The target was the BPL/LPL catalytic domain of octanoyltransferase from Brucella melitensis biotype 1.

Target sequence: GTASELVWLVEHPPLYTAGTSANAEDLLTPDRFPVFNTGRGGEYTYHGPGQRVAYVMLDLKRRREDVRAFVASLEQWIIETLAAFNIKGERREDRVGVWVVRPEKPRLADGSMCEDKIAAIGIRLRRWVSFHGIAINVEPDLSHYGGIVPCGISEHGVTSLVDLGLPVTMGDVDVALGKAFESVFGPRQ

Starting minibinder: MRTRFSFTPESIVDAFRKNPKSKKAKEKLKKSLREALKLMYDTYMHLGDGDKEFEKDAKEIIEFADYLMELIAKAN

All structures here were predicted, and every verdict on binding was computed from them rather than measured.

The first mutant changed binder threonine 3 to aspartate and glutamate 53 to lysine. Thr3 had hydrogen-bonded to target Glu5 and Arg63 and rested against Leu6 and Phe181, while Glu53 had formed a salt bridge with target Arg126. The variant was predicted to show far weaker binding than the starting design. The binder shifted, Asp3 found no lasting partner, and Lys53 lay beside the positive Arg126. Charge repulsion at either site may have contributed.

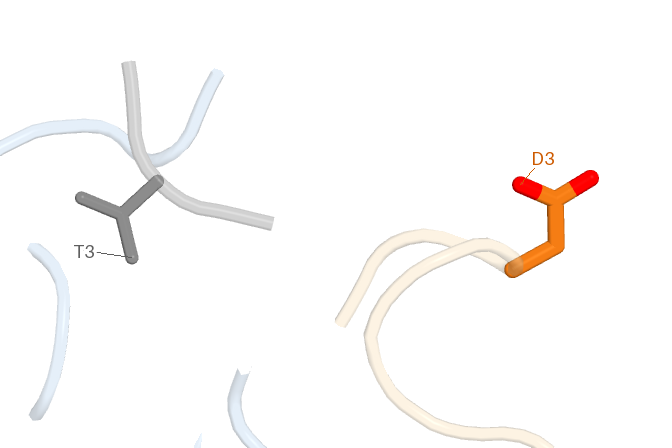
Threonine 3 to aspartate, with the old binder overlaid on the new pose, the old side chain gray and the new orange; target residues, elsewhere blue, are too distant to appear. These views use one predicted model apiece and draw its polar contacts as dashes; the text goes by what most predictions agree on, which may be fewer bonds.

Phenylalanine 5 to methionine was paired with glycine 48 to tryptophan. Phe5, on the binder's strand, had nestled among target Val7, Leu9, Gly178, Phe181 and Arg188; Gly48, in helix 2, had grazed target Arg127. Modelled with the target, this mutant seemed a far weaker binder. It could not be placed reliably, so its contacts were unknown. Possibly tryptophan found no room where glycine had been.

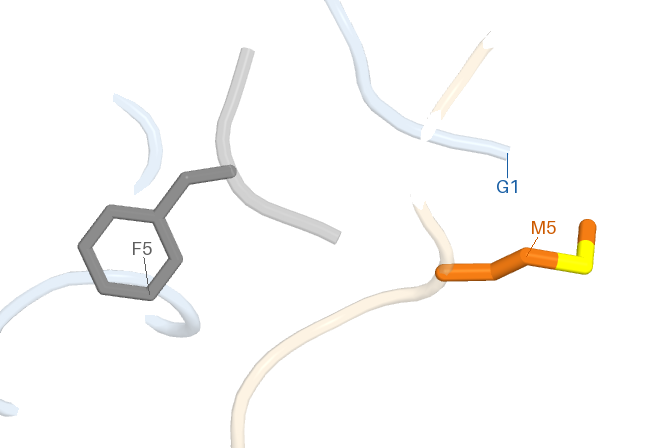
Phenylalanine 5 to methionine, with the old binder overlaid on the new pose and target Gly1 drawn.

In binder helix 3, phenylalanine 64 to methionine replaced a ring that had touched target His12 and Leu15. As a result, predicted affinity increased greatly, making this the best design so far. Met64 kept target Leu15 and reached Thr17 and Phe36. Its flexible chain probably fitted this surface better than a rigid ring.

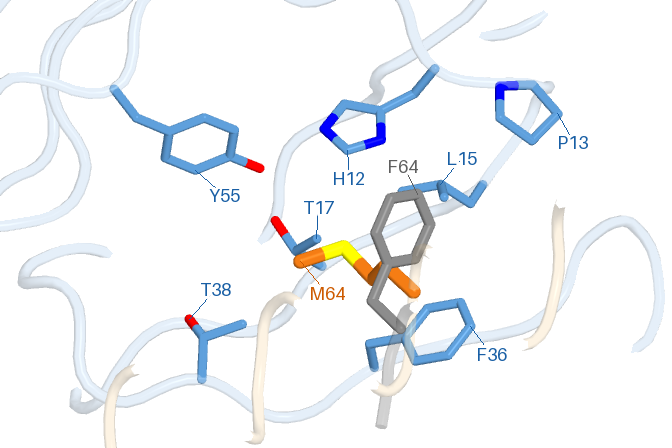
Phenylalanine 64 to methionine, near target His12, Leu15, Thr17 and Phe36.

On that background came tyrosine 44 to leucine and tyrosine 67 to lysine. Tyr44, in helix 2, had lain against target Met57, Val129 and Phe131, and Tyr67, in helix 3, against target Pro13, Pro34 and Phe36. The mutant was expected to bind more weakly than the best design so far. Leu44 lost Val129, and Lys67 lost both prolines. Reduced nonpolar coverage was a plausible cause, though the replacements were not separated.

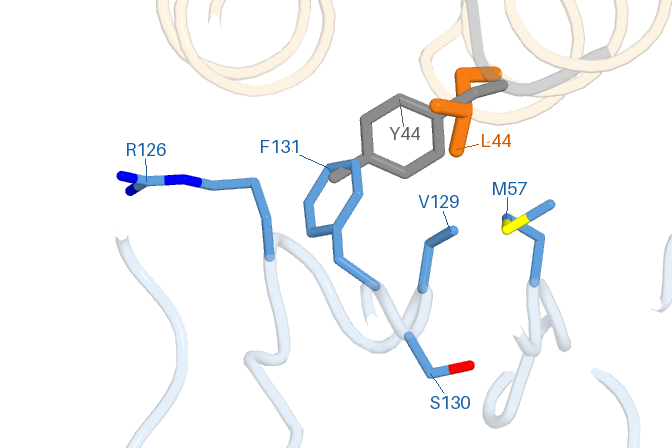
Tyrosine 44 to leucine, beside target Met57, Val129 and Phe131.

Helix 3 next received phenylalanine 54 to leucine, aspartate 57 to leucine and methionine 64 to isoleucine. Phe54 had touched target Arg126 and Val129, Asp57 had formed salt bridges with target Arg124 and Arg126, and Met64 had spanned target Leu15, Thr17 and Phe36. In the modelled complex, this appeared a far weaker binder. Leu54 kept its partners, but Leu57 could not pair with the arginines, and Ile64 reached only Phe36. Lost charge pairing and shorter reach may both have mattered.

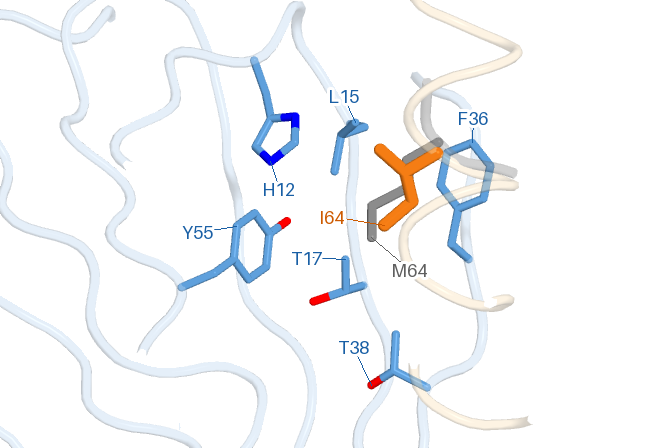
Methionine 64 to isoleucine, near target Leu15, Thr17 and Phe36.

Phenylalanine 5 to methionine returned, with arginine 17 to histidine and glutamate 53 to glutamine. Phe5 had occupied its largely nonpolar site, while Arg17, in helix 1, and Glu53 had formed salt bridges with target Glu11 and Arg126, respectively. With these replacements, computed affinity held, and none was kept. Met5 retained all the ring's partners, and both salt bridges vanished at little apparent cost. This pointed toward Trp48 as the earlier difficulty.

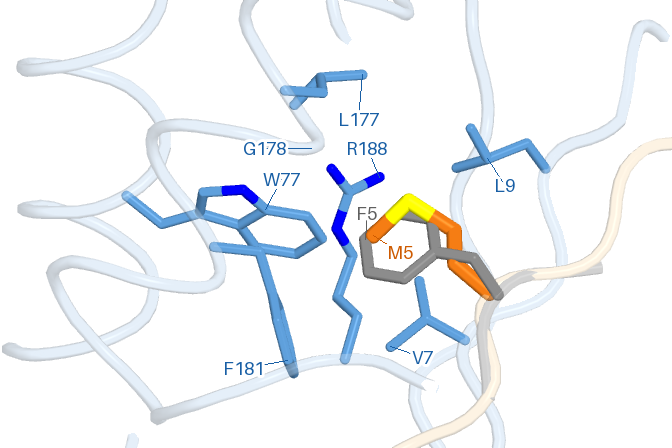
Phenylalanine 5 to methionine, among target Val7, Leu9, Gly178, Phe181 and Arg188.

Another mutant combined methionine 1 to glutamine, arginine 2 to glycine and tyrosine 44 to leucine. Met1 had touched target Arg62, Arg2 had run along target Pro187 to Gln189, and Tyr44 had covered target Met57, Val129 and Phe131. Binding was predicted to be on par with the best design so far, which stayed unchanged. Gln1 only brushed the target, Gly2 made a backbone hydrogen bond to target Gln189, and Leu44 kept just Phe131. Since leucine seemed tolerable, Lys67 became the likelier cause of the earlier decline.

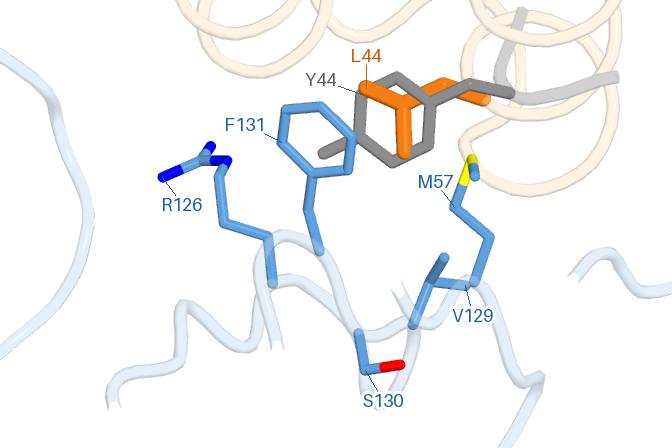
Tyrosine 44 to leucine, with target Met57, Val129 and Phe131.

Serine 6 to leucine altered a binder strand residue whose backbone had hydrogen-bonded to target Val7 and Leu9. Modelled in complex, the mutant seemed no different as a binder and was set aside. Leu6 preserved those bonds and added contact with target Trp8. The backbone pairing probably mattered more than the side chain.

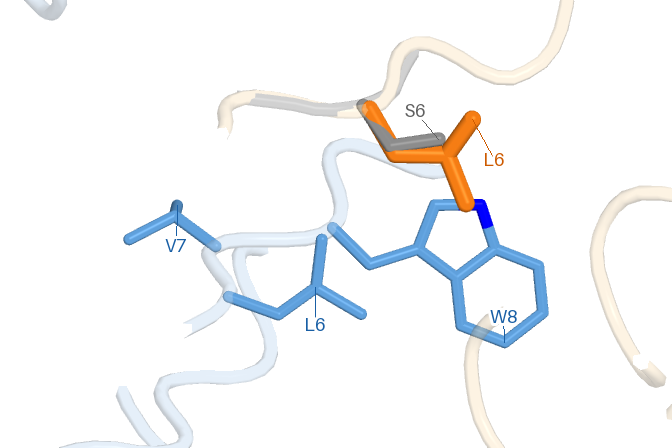
Serine 6 to leucine, alongside target Leu6, Val7 and Trp8.

Arginine 2 to glycine was then combined with glutamate 60 to asparagine and leucine 68 to glutamine. Arg2 had contacted the target's C-terminal residues; in helix 3, Glu60 had hydrogen-bonded to target Gly39 and His132, and Leu68 had touched target Pro13. As a result, predicted affinity increased, and all three were carried forward. Gly2 bonded to target Gln189, Asn60 to the backbone of target Thr38, and Gln68 to that of target Glu11 while retaining Pro13. The two amides may have suited these exposed backbone groups, but neither was tested alone.

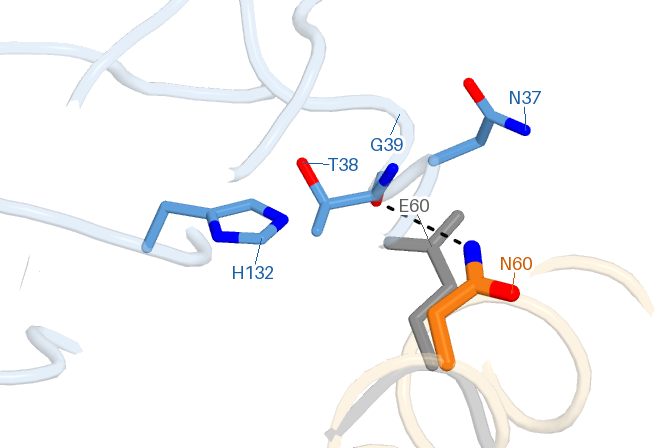
Glutamate 60 to asparagine, near target Thr38, Gly39 and His132.

Next came threonine 3 to glutamine, valine 13 to isoleucine and methionine 64 to isoleucine. Thr3 had hydrogen-bonded to target Glu5, Arg63, Pro187 and Gln189, Val13 had touched target Pro49, and Met64 had met target His12, Leu15, Thr17 and Phe36. The variant was expected to show weaker binding than the best design so far. Gln3 kept only Arg63, Ile13 moved to target Arg52, and Ile64 lost Leu15 and Thr17. Binder Arg4 also lost its backbone bonds to the target, so loosened strand pairing may have compounded poorer packing.

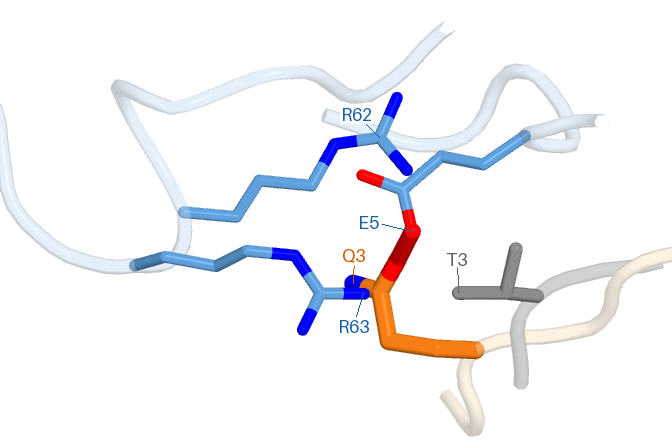
Threonine 3 to glutamine, with the old binder overlaid on the new pose, near target Glu5, Arg62 and Arg63.

Isoleucine 61 to valine and alanine 65 to isoleucine lay a turn apart in helix 3. Ile61 had contacted target Trp8, Tyr55, Phe131 and His132, whereas Ala65 had no consistent partner. In the model this appeared a stronger binder, and it became the best design so far. Val61 gave up only His132, and Ile65 reached Trp8. Trimming one side chain while enlarging its neighbour plausibly improved the fit around the tryptophan.

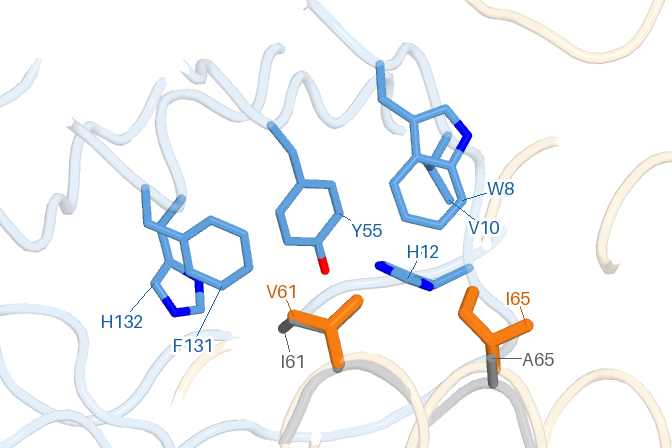
Isoleucine 61 to valine and alanine 65 to isoleucine, with target Trp8, Tyr55, Phe131 and His132.

Threonine 3 to tyrosine was tried with histidine 46 to leucine. Thr3 had held its hydrogen-bond network, and His46, in helix 2, had touched target Ala3. Following these replacements, computed affinity decreased. Leu46 still met Ala3, while Tyr3 leaned on target Glu5, Phe181 and Arg188 without any of threonine's hydrogen bonds. Their loss was the likelier explanation.

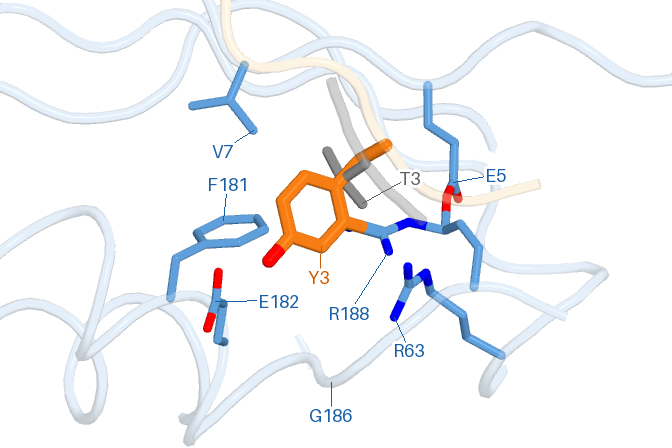
Threonine 3 to tyrosine, among target Glu5, Arg63, Phe181 and Arg188.

Serine 6 to methionine came with glutamate 10 to leucine. Ser6 had paired with the target strand and touched its Trp8; Glu10, in helix 1, had bonded to the backbone of target Gly171. Predicted binding matched the best design so far, and neither replacement was kept. Met6 preserved its contacts and added target Leu6, while Leu10 traded the hydrogen bond for contact with target Met170, perhaps an even exchange.

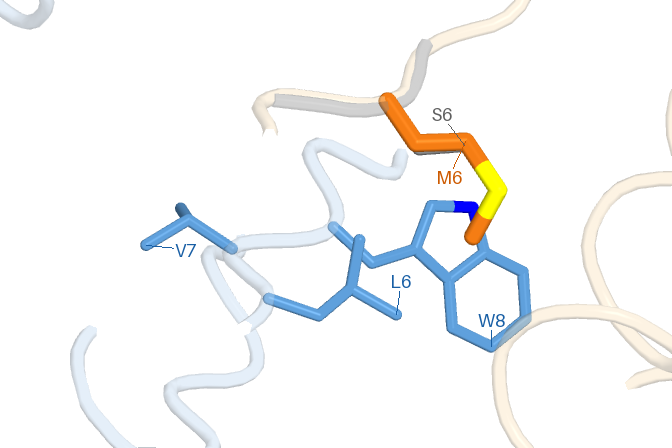
Serine 6 to methionine, alongside target Leu6, Val7 and Trp8.

Phenylalanine 7 to lysine replaced a binder strand residue that had only skimmed target Leu9. Modelled with the target, the mutant seemed neither stronger nor weaker and was not retained. Lys7 lay against Leu9 and formed a salt bridge with target Asp174, but also approached target Arg52. Attraction and repulsion may have cancelled.

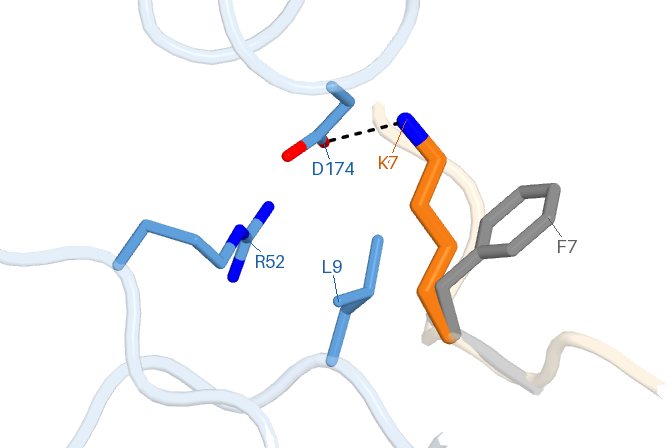
Phenylalanine 7 to lysine, near target Leu9, Arg52 and Asp174.

The best design overall carried Gly2, Asn60, Val61, Met64, Ile65 and Gln68, and was predicted to bind far more strongly than the start.

Final sequence: MGTRFSFTPESIVDAFRKNPKSKKAKEKLKKSLREALKLMYDTYMHLGDGDKEFEKDAKNVIEMIDYQMELIAKAN

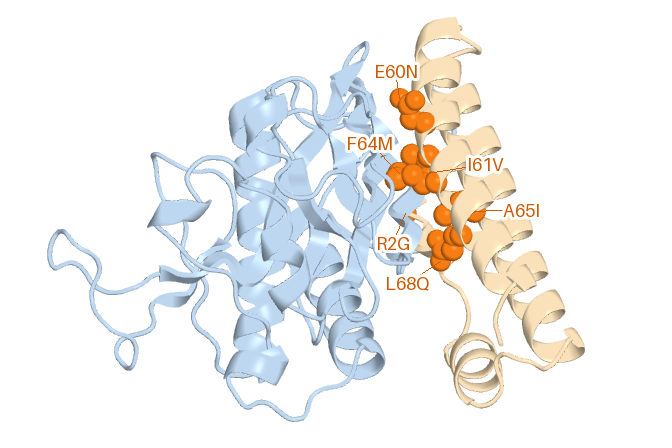
The final complex, with the target pale blue, the binder pale orange and side chains that differ from the start as orange spheres.

The predictions favored a binder strand paired, through the backbone of residues 4 and 6, with target Glu5, Val7 and Leu9, supported by the small, hydrogen-bonding Thr3 and a sizeable nonpolar residue at position 5. Side chains at 6 and 7 were more forgiving. Binder Met40, Tyr44, Leu47, Val61 and Ile65 covered the nonpolar surface around target Trp8, Met57 and Phe131. The clearest preference was for flexible methionine at 64. Designs also fared better with acidic Asp57 facing target Arg124 and Arg126, aromatic Tyr67, and amides at 60 and 68, although that evidence came from combined replacements. With the same caution, the predictions argued against larger or acidic residues at binder position 3, tryptophan at 48, leucine at 57, isoleucine at 64, and lysine at 53 or 67.